# Design review: a nanobody against a bacterial anti-sigma factor antagonist

The target, a bacterial anti-sigma factor antagonist: MASNFTITFEKGIVKIDLPSRLDATNTEGLQNDLKQFIGKKVEKLVFIATNLEYISSAGLRVIIFAKQKIGVDAHIFLIGASDAILNVVKMSGLDNFMTIQDSF

The starting nanobody (VHH): QVQLVESGGGLVQAGGSLRLSCGASGTDSSVYFMGWYRQASGKQRELVASIAYSGLTKYADSVKGRFTISRDNAKNTVYLQMNSLKPEDTAVYYCKASLLEGDAWVPYWGQGTQVTVSS

Structure prediction before any mutation:
């Protein structure tokens, strides 16, 4: 299955446009796409969640992978997440590892 | 039933050290996020440190460089090494663990352990 992710990298900022779902069907593809940034100077990882309606535990693990492998010192942003997505992020504890905003 | 049990609190002089432990019992599941929060008298509970199953950590600015969080995934146990303690660190320290139960994330809290730092 082709990846649904638009990813840009410019001036130390990786931006990832998330589709409506981030789950076991597409997280391996996202992880593989993100591997290209391992070893690069990444200051910010920006997950655009304006279209995101569902995130599974597999989806949460890919976000942790990105932080750990691409930029331990990089700032992670979650942008435009719905209340449903924010609840998952907060109840899991992942919110401690990111900045939650309406816009970037 | 899931239970979190803290230990290691107590009275210590400023500049001293303590090590807190918290074990999660009543589950065989891997705990994704574990952490320590504290609540001083009359104040809101605040994050001290959090650690993901992967080992990724986050610290409150007030404790960076003095406190170290770690975990033993096989025991579902989290530790907080607290060095260079200050009177301002005096609080009840609570362990938190988040478990995936069915399709829902459920946070669990310990009962708390008192840390008192005298000048």
């Amino acid at each position: 299955m082709a990846s649904n992710f638009t990813i840009t990298f410019e001036k130390g900022i990786v931006k990832i446009d998330l589709p409506s779902r981030l789950d076991a069907t597409n997280t391996e593809g996202l992880q593989n796409d993100l591997k290209q940034f391992i070893g690069k100077k990444v200051e910010k990882l920006v997950f655009i969640a304006t279209n995101l309606e569902y995130i599974s535990s597999a989806g949460l693990r890919v976000i942790i992978f990105a932080k750990q492998k691409i930029g331990v010192d990089a700032h992670i942003f979650l942008i435009g997440a719905s209340d449903a997505i924010l609840n998952v992020v907060k109840m899991s504890g992942l919110d401690n590892f990111m900045t939650i905003q309406d816009s970037f | 039933q899931v239970q979190l049990v803290e230990s290691g609190g107590g009275l210590v002089q400023a500049g001293g050290s303590l090590r807190l432990s918290c074990g999660a019992s009543g589950t065989d599941s891997s705990v994704y996020f574990m952490g320590w929060y504290r609540q001083a008298s009359g104040k809101q509970r605040e994050l001290v440190a959090s650690i993901a199953y992967s080992g990724l950590t986050k610290y409150a600015d007030s404790v960076k460089g003095r406190f170290t969080i770690s975990r033993d995934n096989a025991k579902n146990t989290v530790y907080l090494q607290m060095n260079s303690l200050k009177p301002e660190d005096t609080a009840v320290y609570y362990c938190k663990a988040s478990l995936l139960e069915g399709d829902a994330w459920v946070p669990y809290w310990g009962q708390g352990t008192q840390v008192t730092v005298s000048s």

The site was a mostly helical surface of the target. One stretch ran from Ser57 to Gln68 and included Leu60, Arg61, Ile64 and Lys67. The other ran from Val88 to Phe97 and included Met91, Ser92, the loop residue Gly93, Leu94 and Asn96. All the nanobody's CDRs reached this surface, as did its framework residues Tyr37 and Leu47.

Every structure and binding effect described here was predicted by computation, not measured in a laboratory. Residues are numbered sequentially along each chain, without an antibody numbering scheme. All mutations were in the binder, and each variant was built on and compared with the best design up to that point, called the reference.

## The CDR2 edge, beside target Phe97 and Gln68

Lys58Ala had a gain in binding as its predicted consequence. The binder's lysine had rested against the target's Phe97, and alanine kept that contact. A long, flexible, charged side chain was apparently unnecessary beside this aromatic ring, although the unchanged contacts did not explain the gain. This variant became the reference.

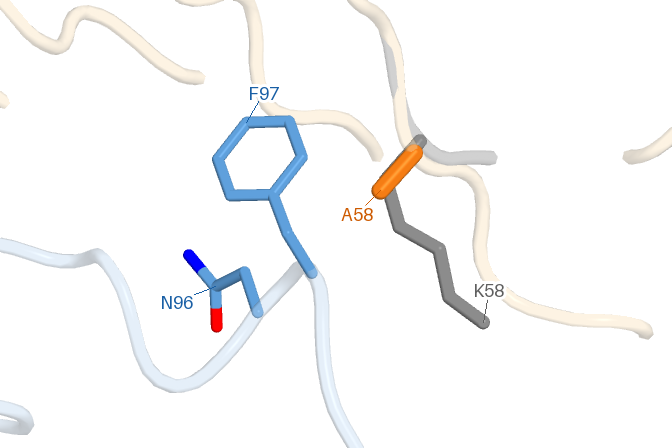
Lys58Ala near target Asn96 and Phe97, with the old side chain in gray, the new one in orange and target residues in blue. These views use one predicted model apiece and draw its polar contacts as dashes; the text goes by what most predictions agree on, which may be fewer bonds.

Introduced into the reference, Ser54Met produced a large loss in predicted binding. Serine had hydrogen-bonded to the target's Gln68 through both its side chain and its backbone, whereas methionine only lay against that residue. The binder's Tyr32 also stopped packing on target Arg61. Ser54 was retained.

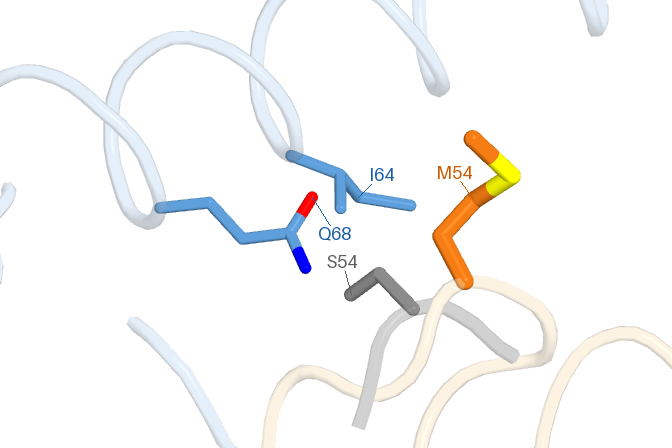
Ser54Met beside target Ile64 and Gln68.

Judged against the reference, Ser54Phe conferred essentially no change in modelled binding. It too traded the hydrogen bonds to target Gln68 for packing, so their loss alone could not account for the methionine result. Here the binder's Tyr32 gave up its hydrogen bond to target Arg61 but reached Ile64, and binder Leu100 met target Ser57. These new contacts may have compensated. The mutation was not adopted.

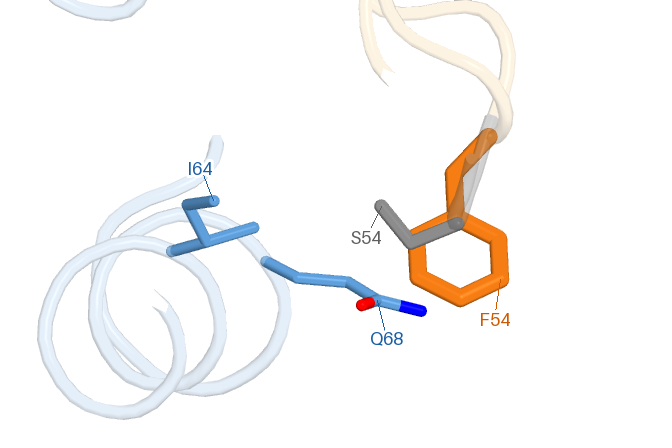
Ser54Phe beside target Ile64 and Gln68.

## The Leu60–Met91 patch and the surface around target Gly93

Trp105Thr yielded a binder predicted to grip the target less firmly than the reference did. The CDR3 tryptophan had covered the target's Ser57, Leu60, Met91 and Ser92, while threonine reached only Ser92. New hydrogen bonds, from binder Lys96 and Asp103 to the target backbone at Lys90 and Ser57 respectively, evidently did not repay the lost hydrophobic cover. The tryptophan stayed.

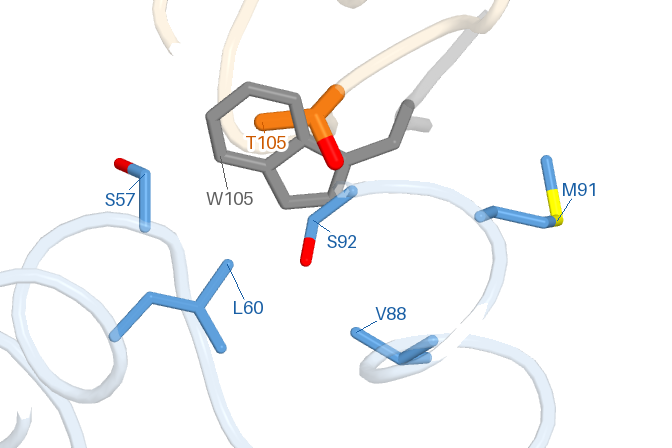
Trp105Thr with target Ser57, Leu60, Val88, Met91 and Ser92.

With Ala52Asp, predicted affinity fell sharply. The CDR2 alanine had only grazed the target's Phe97, and the aspartate variant could not be placed reliably on the target, leaving no contacts to interpret. One plausible cause was the cost of taking a carboxylate out of water next to a nonpolar surface. Ala52 was kept.

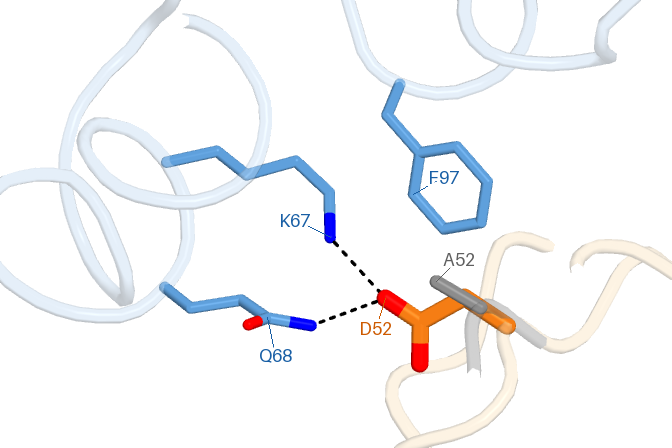
Ala52Asp with target Lys67, Gln68 and Phe97.

Computed binding under Phe33Thr/Trp105Phe was improved. In CDR1, Phe33 had spread over the target's Ile64, Ser92, Gly93, Leu94 and Phe97. The smaller threonine sat against Gly93 and hydrogen-bonded to the Ser92 backbone. In CDR3, Phe105 kept the tryptophan's contacts and added target Val88.

The binder's Tyr32 also exchanged its hydrogen bond to target Arg61 for one to the Ser57 backbone and settled against Ser92 and Leu94, perhaps using room vacated by Phe33. Binder Ser98 lost its bond to the Ser92 backbone. Neither mutation was tested alone, so the gain belonged to the pair, and both entered the reference.

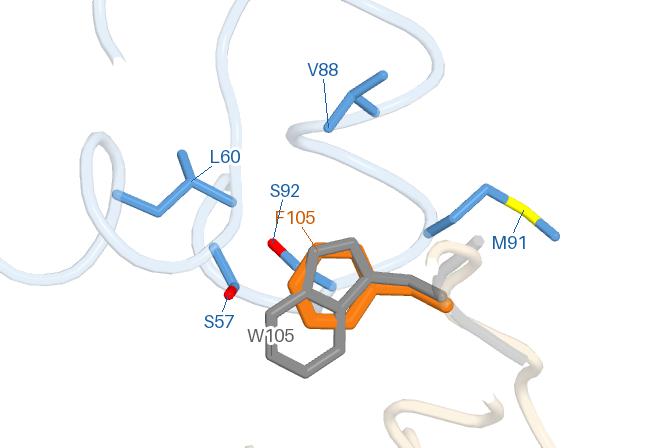
Trp105Phe with target Ser57, Leu60, Val88, Met91 and Ser92.

For Thr33Tyr/Ala58Ile, the predicted consequence was a large loss of binding. Tyrosine lay across the target's Ser92, Gly93 and Phe97 and hydrogen-bonded to Asn96, but lacked threonine's bond to the Ser92 backbone. Ile58 added contact with Asn96, while the binder's Ser50 came away from Phe97. The extra bulk may have crowded this surface, though the two effects could not be separated. Both mutations were dropped.

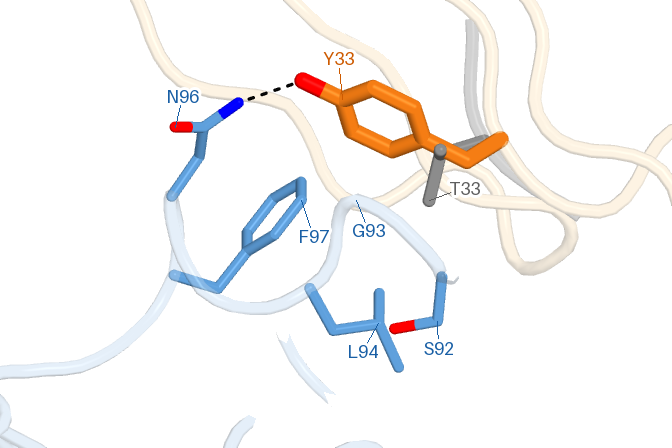
Thr33Tyr with target Ser92, Gly93, Leu94, Asn96 and Phe97.

When introduced into the reference, Ser50Trp/Pro107Thr produced a loss in computed binding. The CDR2 serine had touched the target's Asn96 and Phe97. Tryptophan added Gly93, Leu94 and a hydrogen bond to the Ser92 backbone, but the binder's Thr33 lost Gly93 and its Tyr32 lost Ser92 and Leu94, suggesting that the indole displaced useful contacts. In CDR3, Thr107 scarcely reached target Met91, against which proline had packed. Neither change was kept.

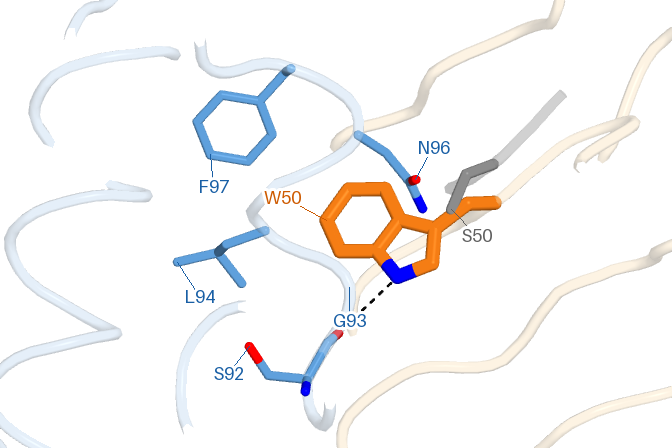
Ser50Trp with target Ser92, Gly93, Leu94, Asn96 and Phe97.

Set against the reference, Ala52Pro conferred greatly diminished binding in the model. Proline added the target's Leu94 to alanine's contact with Phe97. However, binder Tyr32 lost its hydrogen bond to the target's Ser57 backbone, and binder Ser50 and Tyr53 parted from Asn96 and Arg61 respectively. Proline's restricted backbone may have distorted CDR2, and alanine remained.

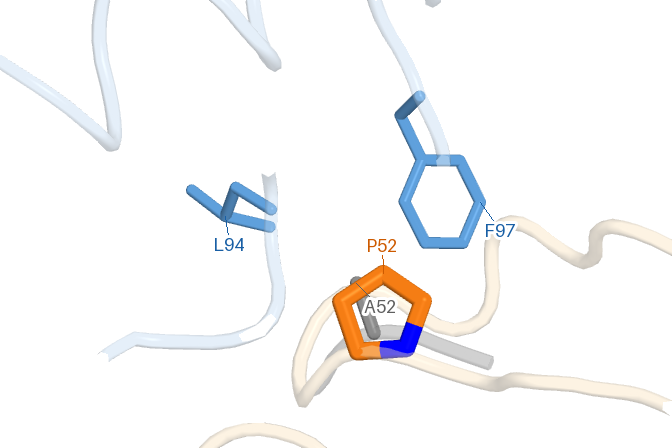
Ala52Pro beside target Leu94 and Phe97.

Thr33Glu/Phe105Tyr gave a binder predicted to hold the target far less firmly. No trustworthy binding orientation emerged, so any explanation rested on the reference structure. Glutamate would have put a charge where threonine met the target backbone at Ser92 and Gly93, and tyrosine would have brought a hydroxyl toward Leu60, Val88 and Met91. Either could have been costly, and both were discarded.

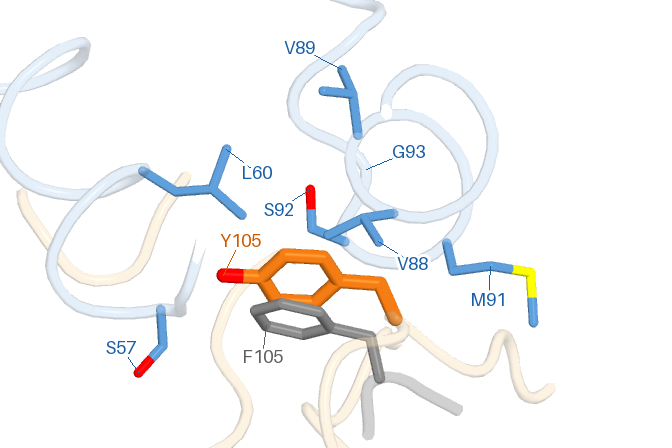
Phe105Tyr, with the variant overlaid on the earlier design's pose, near target Leu60, Val88, Met91 and Ser92.

In the case of Ser50His, affinity was expected to decrease. Histidine touched the target's Gly93 and Asn96 and hydrogen-bonded to both, reaching Gly93 through its backbone, but it lost serine's contact with Phe97. As with tryptophan, a larger side chain made new interactions without a better result, which suggested limited room at this position. Ser50 was retained.

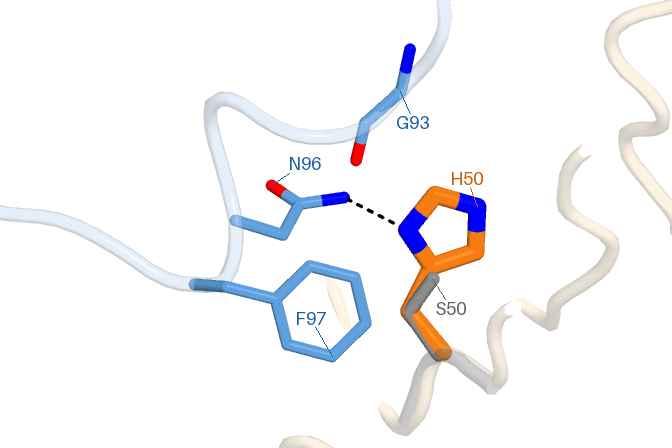
Ser50His with target Gly93, Asn96 and Phe97.

Predicted binding under Thr33Leu was severely impaired. Leucine contacted the target's Gly93, Leu94 and Phe97 but could not reproduce threonine's hydrogen bond to the Ser92 backbone. The binder's Tyr32 lost its bond to Ser57 and its packing on Ser92 and Leu94. New hydrogen bonds from binder Ser98 to target Ser92 and from binder Asp103 to target Tyr54 did not rescue the variant. Thr33 stayed, its value probably lying both in its hydroxyl and in the space it left for its neighbor.

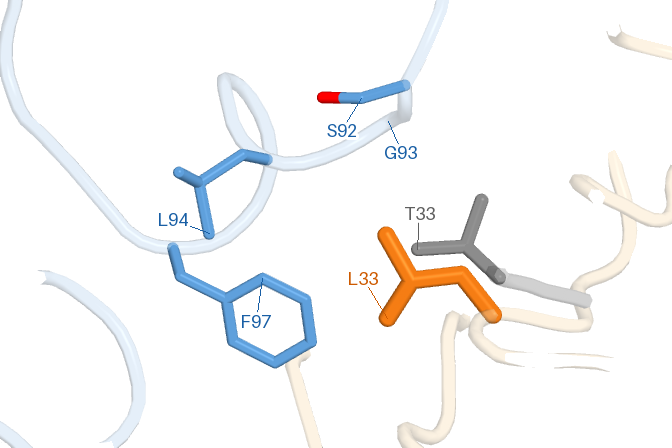
Thr33Leu with target Ser92, Gly93, Leu94 and Phe97.

## Across the site, from target Arg61 to Phe97

The modelled consequence of Tyr32Lys/Leu56Val was a large loss of binding. Lysine gave up the tyrosine's contacts with target Ser57, Arg61, Ser92 and Leu94 and placed a positive charge near Arg61, where repulsion was likely. In CDR2, valine kept leucine's contacts with target Lys67, Gln68 and Phe97 but fell short of Ile64. Binder Phe105 also lost target Val88. Blame could not be assigned to one mutation, and neither was carried forward.

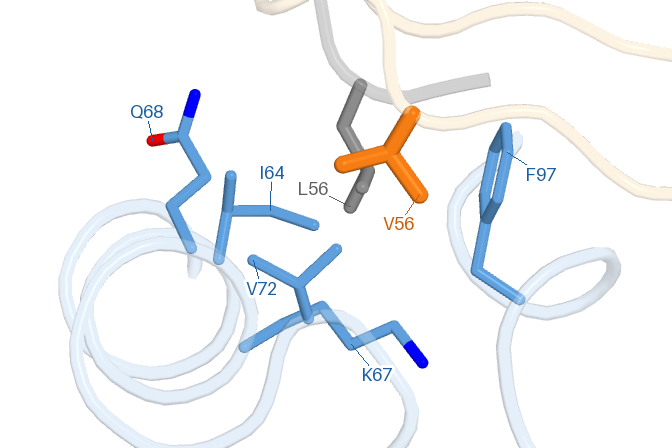
Leu56Val with target Ile64, Lys67, Gln68, Val72 and Phe97.

Added to the reference, Ser50Tyr/Thr57Leu produced a loss in predicted binding. Tyrosine kept serine's contacts with the target's Asn96 and Phe97 and added Gly93, while binder Tyr32 lost its hydrogen bond to the target's Ser57 backbone. The binder's position 57 only brushed Phe97 as either threonine or leucine. The result agreed with the other large residues at position 50, though it did not isolate the tyrosine. The reference stood.

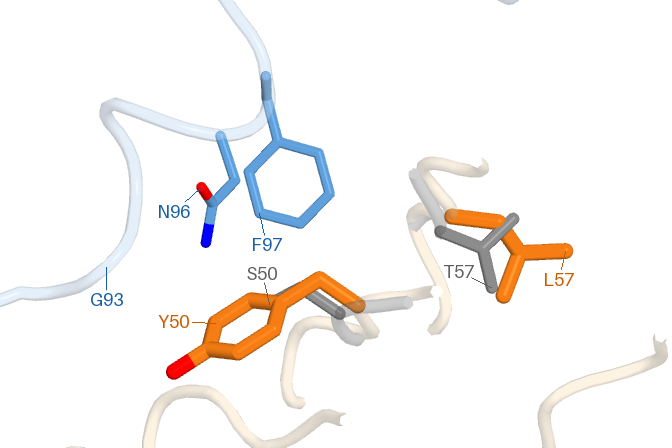
Ser50Tyr/Thr57Leu with target Gly93, Asn96 and Phe97.

Compared with the reference, Ser98Val conferred diminished computed binding. Valine still touched the target's Ser92 but had no hydroxyl to maintain the CDR3 serine's hydrogen bond to the Met91 backbone, which probably left that backbone group without a partner. Binder Leu56 also slipped off target Gln68. Ser98 was kept.

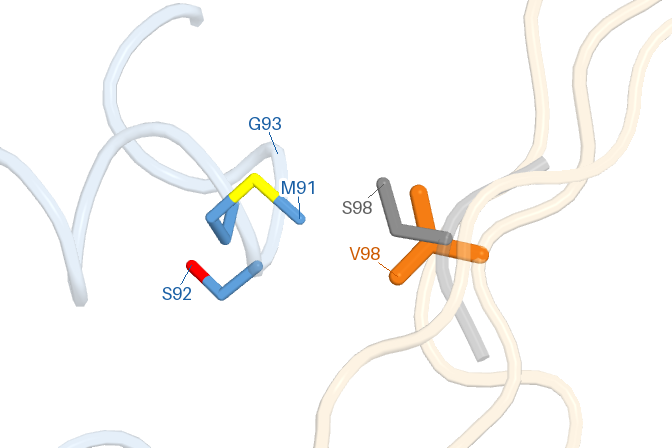
Ser98Val with target Met91, Ser92 and Gly93.

Tyr32Phe yielded a binder predicted to grip the target more firmly. Removing the hydroxyl cost the hydrogen bond to the target's Ser57 backbone, but the ring kept Arg61, Ser92 and Leu94 and gained Leu60 and Ile64. Binder Tyr53 also reached Ile64, while Ala52 eased away from target Phe97. Fuller seating of the ring among nonpolar side chains seemed to be worth more than the hydrogen bond. This variant became the reference.

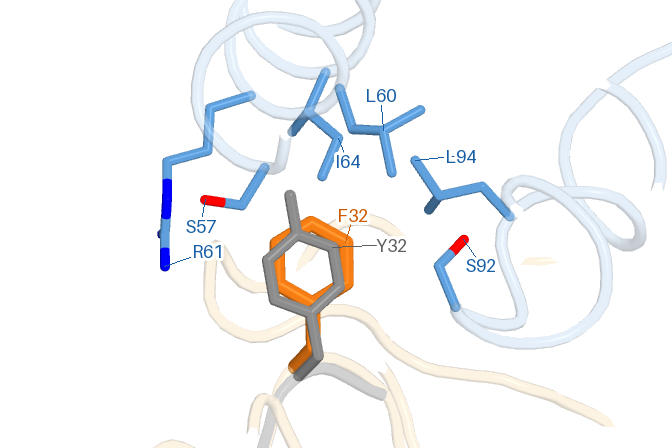
Tyr32Phe with target Ser57, Leu60, Arg61, Ile64, Ser92 and Leu94.

With Phe32Leu/Tyr53Trp, affinity was predicted to decrease. Leucine lost the phenylalanine's packing and only skimmed the target's Arg61 and Ser92. In CDR2, tryptophan kept the tyrosine's contacts with Arg61 and Ile64 and added Leu94, while binder Thr33 and Ala52 gained target Leu94 and Phe97 respectively. These additions apparently did not replace the ring at position 32, although neither mutation was isolated. Both were set aside.

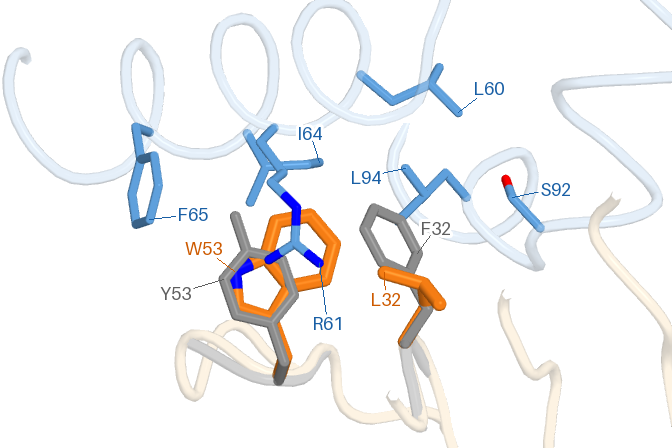
Phe32Leu/Tyr53Trp with target Leu60, Arg61, Ile64, Phe65, Ser92 and Leu94.

Modelled binding under Ala52Ile/Pro107Val was roughly preserved. Isoleucine packed against the target's Ile64, Leu94 and Phe97, a surface that alanine hardly reached, and valine maintained proline's contact with Met91. Binder Phe32 lost target Leu60, which may have offset the added packing. Position 52 could therefore take a larger nonpolar residue, at least in this pairing, but the reference was not replaced.

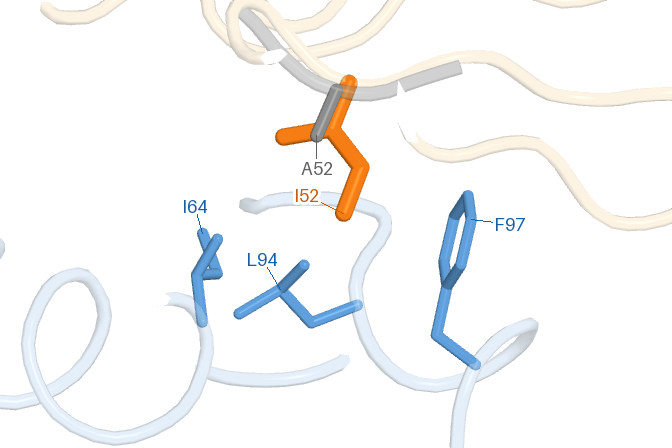
Ala52Ile with target Ile64, Leu94 and Phe97.

For Tyr53Val/Ser54Thr, the computed consequence was a loss of binding. Threonine preserved serine's hydrogen bonds to the target's Gln68 and added contact with Ile64 and Phe65. Valine, however, lost the tyrosine's packing on Arg61 and Ile64, remaining only just within reach of Arg61. The missing ring was the likelier cause, though the pair was not separated. Neither mutation was adopted.

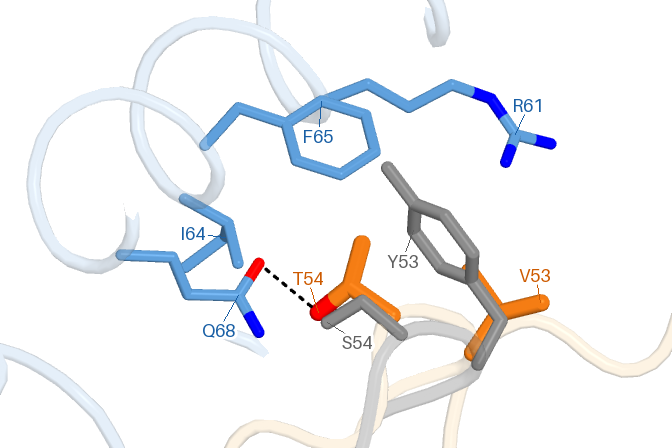
Tyr53Val/Ser54Thr with target Arg61, Ile64, Phe65 and Gln68.

## The resulting design and the site as a whole

The best design overall carried Tyr32Phe/Phe33Thr/Lys58Ala/Trp105Phe. It was predicted to bind far better than the starting nanobody, and its interface was modelled with confidence.

Its sequence: QVQLVESGGGLVQAGGSLRLSCGASGTDSSVFTMGWYRQASGKQRELVASIAYSGLTAYADSVKGRFTISRDNAKNTVYLQMNSLKPEDTAVYYCKASLLEGDAFVPYWGQGTQVTVSS

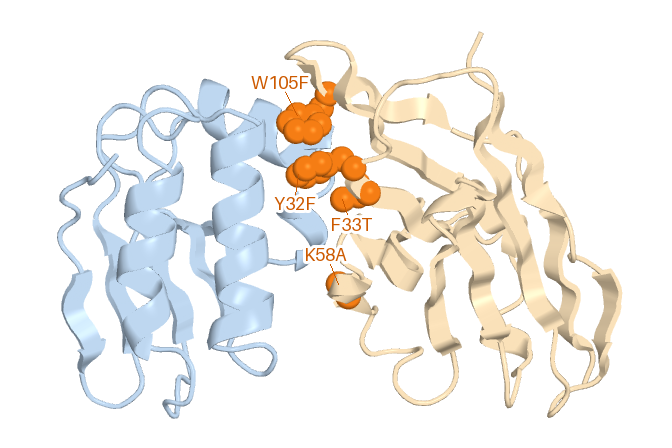
The final complex, with the target in pale blue, the binder in pale orange and the side chains that differ from the start as orange spheres.

The predictions favored aromatic cover of the target's nonpolar surface. Binder Phe32 lay among target Leu60, Arg61, Ile64 and Leu94, Phe105 covered Leu60, Val88 and Met91, and Tyr53 rested on Arg61 and Ile64. Variants with a small or aliphatic residue at these positions fared worse, although only position 105 was shrunk that way on its own.

Along the target backbone from Met91 to Gly93, the predictions favored small hydroxyl-bearing residues, with binder Thr33 bonding to Ser92 and Ser98 to Met91. Near target Asn96 and Phe97 they favored the compact Ser50 and Ala58, alongside Leu56 and the untested framework contacts of Tyr37 and Leu47. Binder Ser54 suited target Gln68, but its hydrogen bonds were not indispensable, since phenylalanine did about as well.

On this evidence, the changes to avoid were bulk at binder positions 33 and 50, aspartate or proline at 52, methionine at 54 and loss of the hydroxyl at 98. Positive charge facing target Arg61 and negative charge facing Ser92 and Gly93 were also suspect, though each was seen only in a double mutant. Extra contacts were often predicted to bring no benefit when they came at the expense of a well-seated neighbor.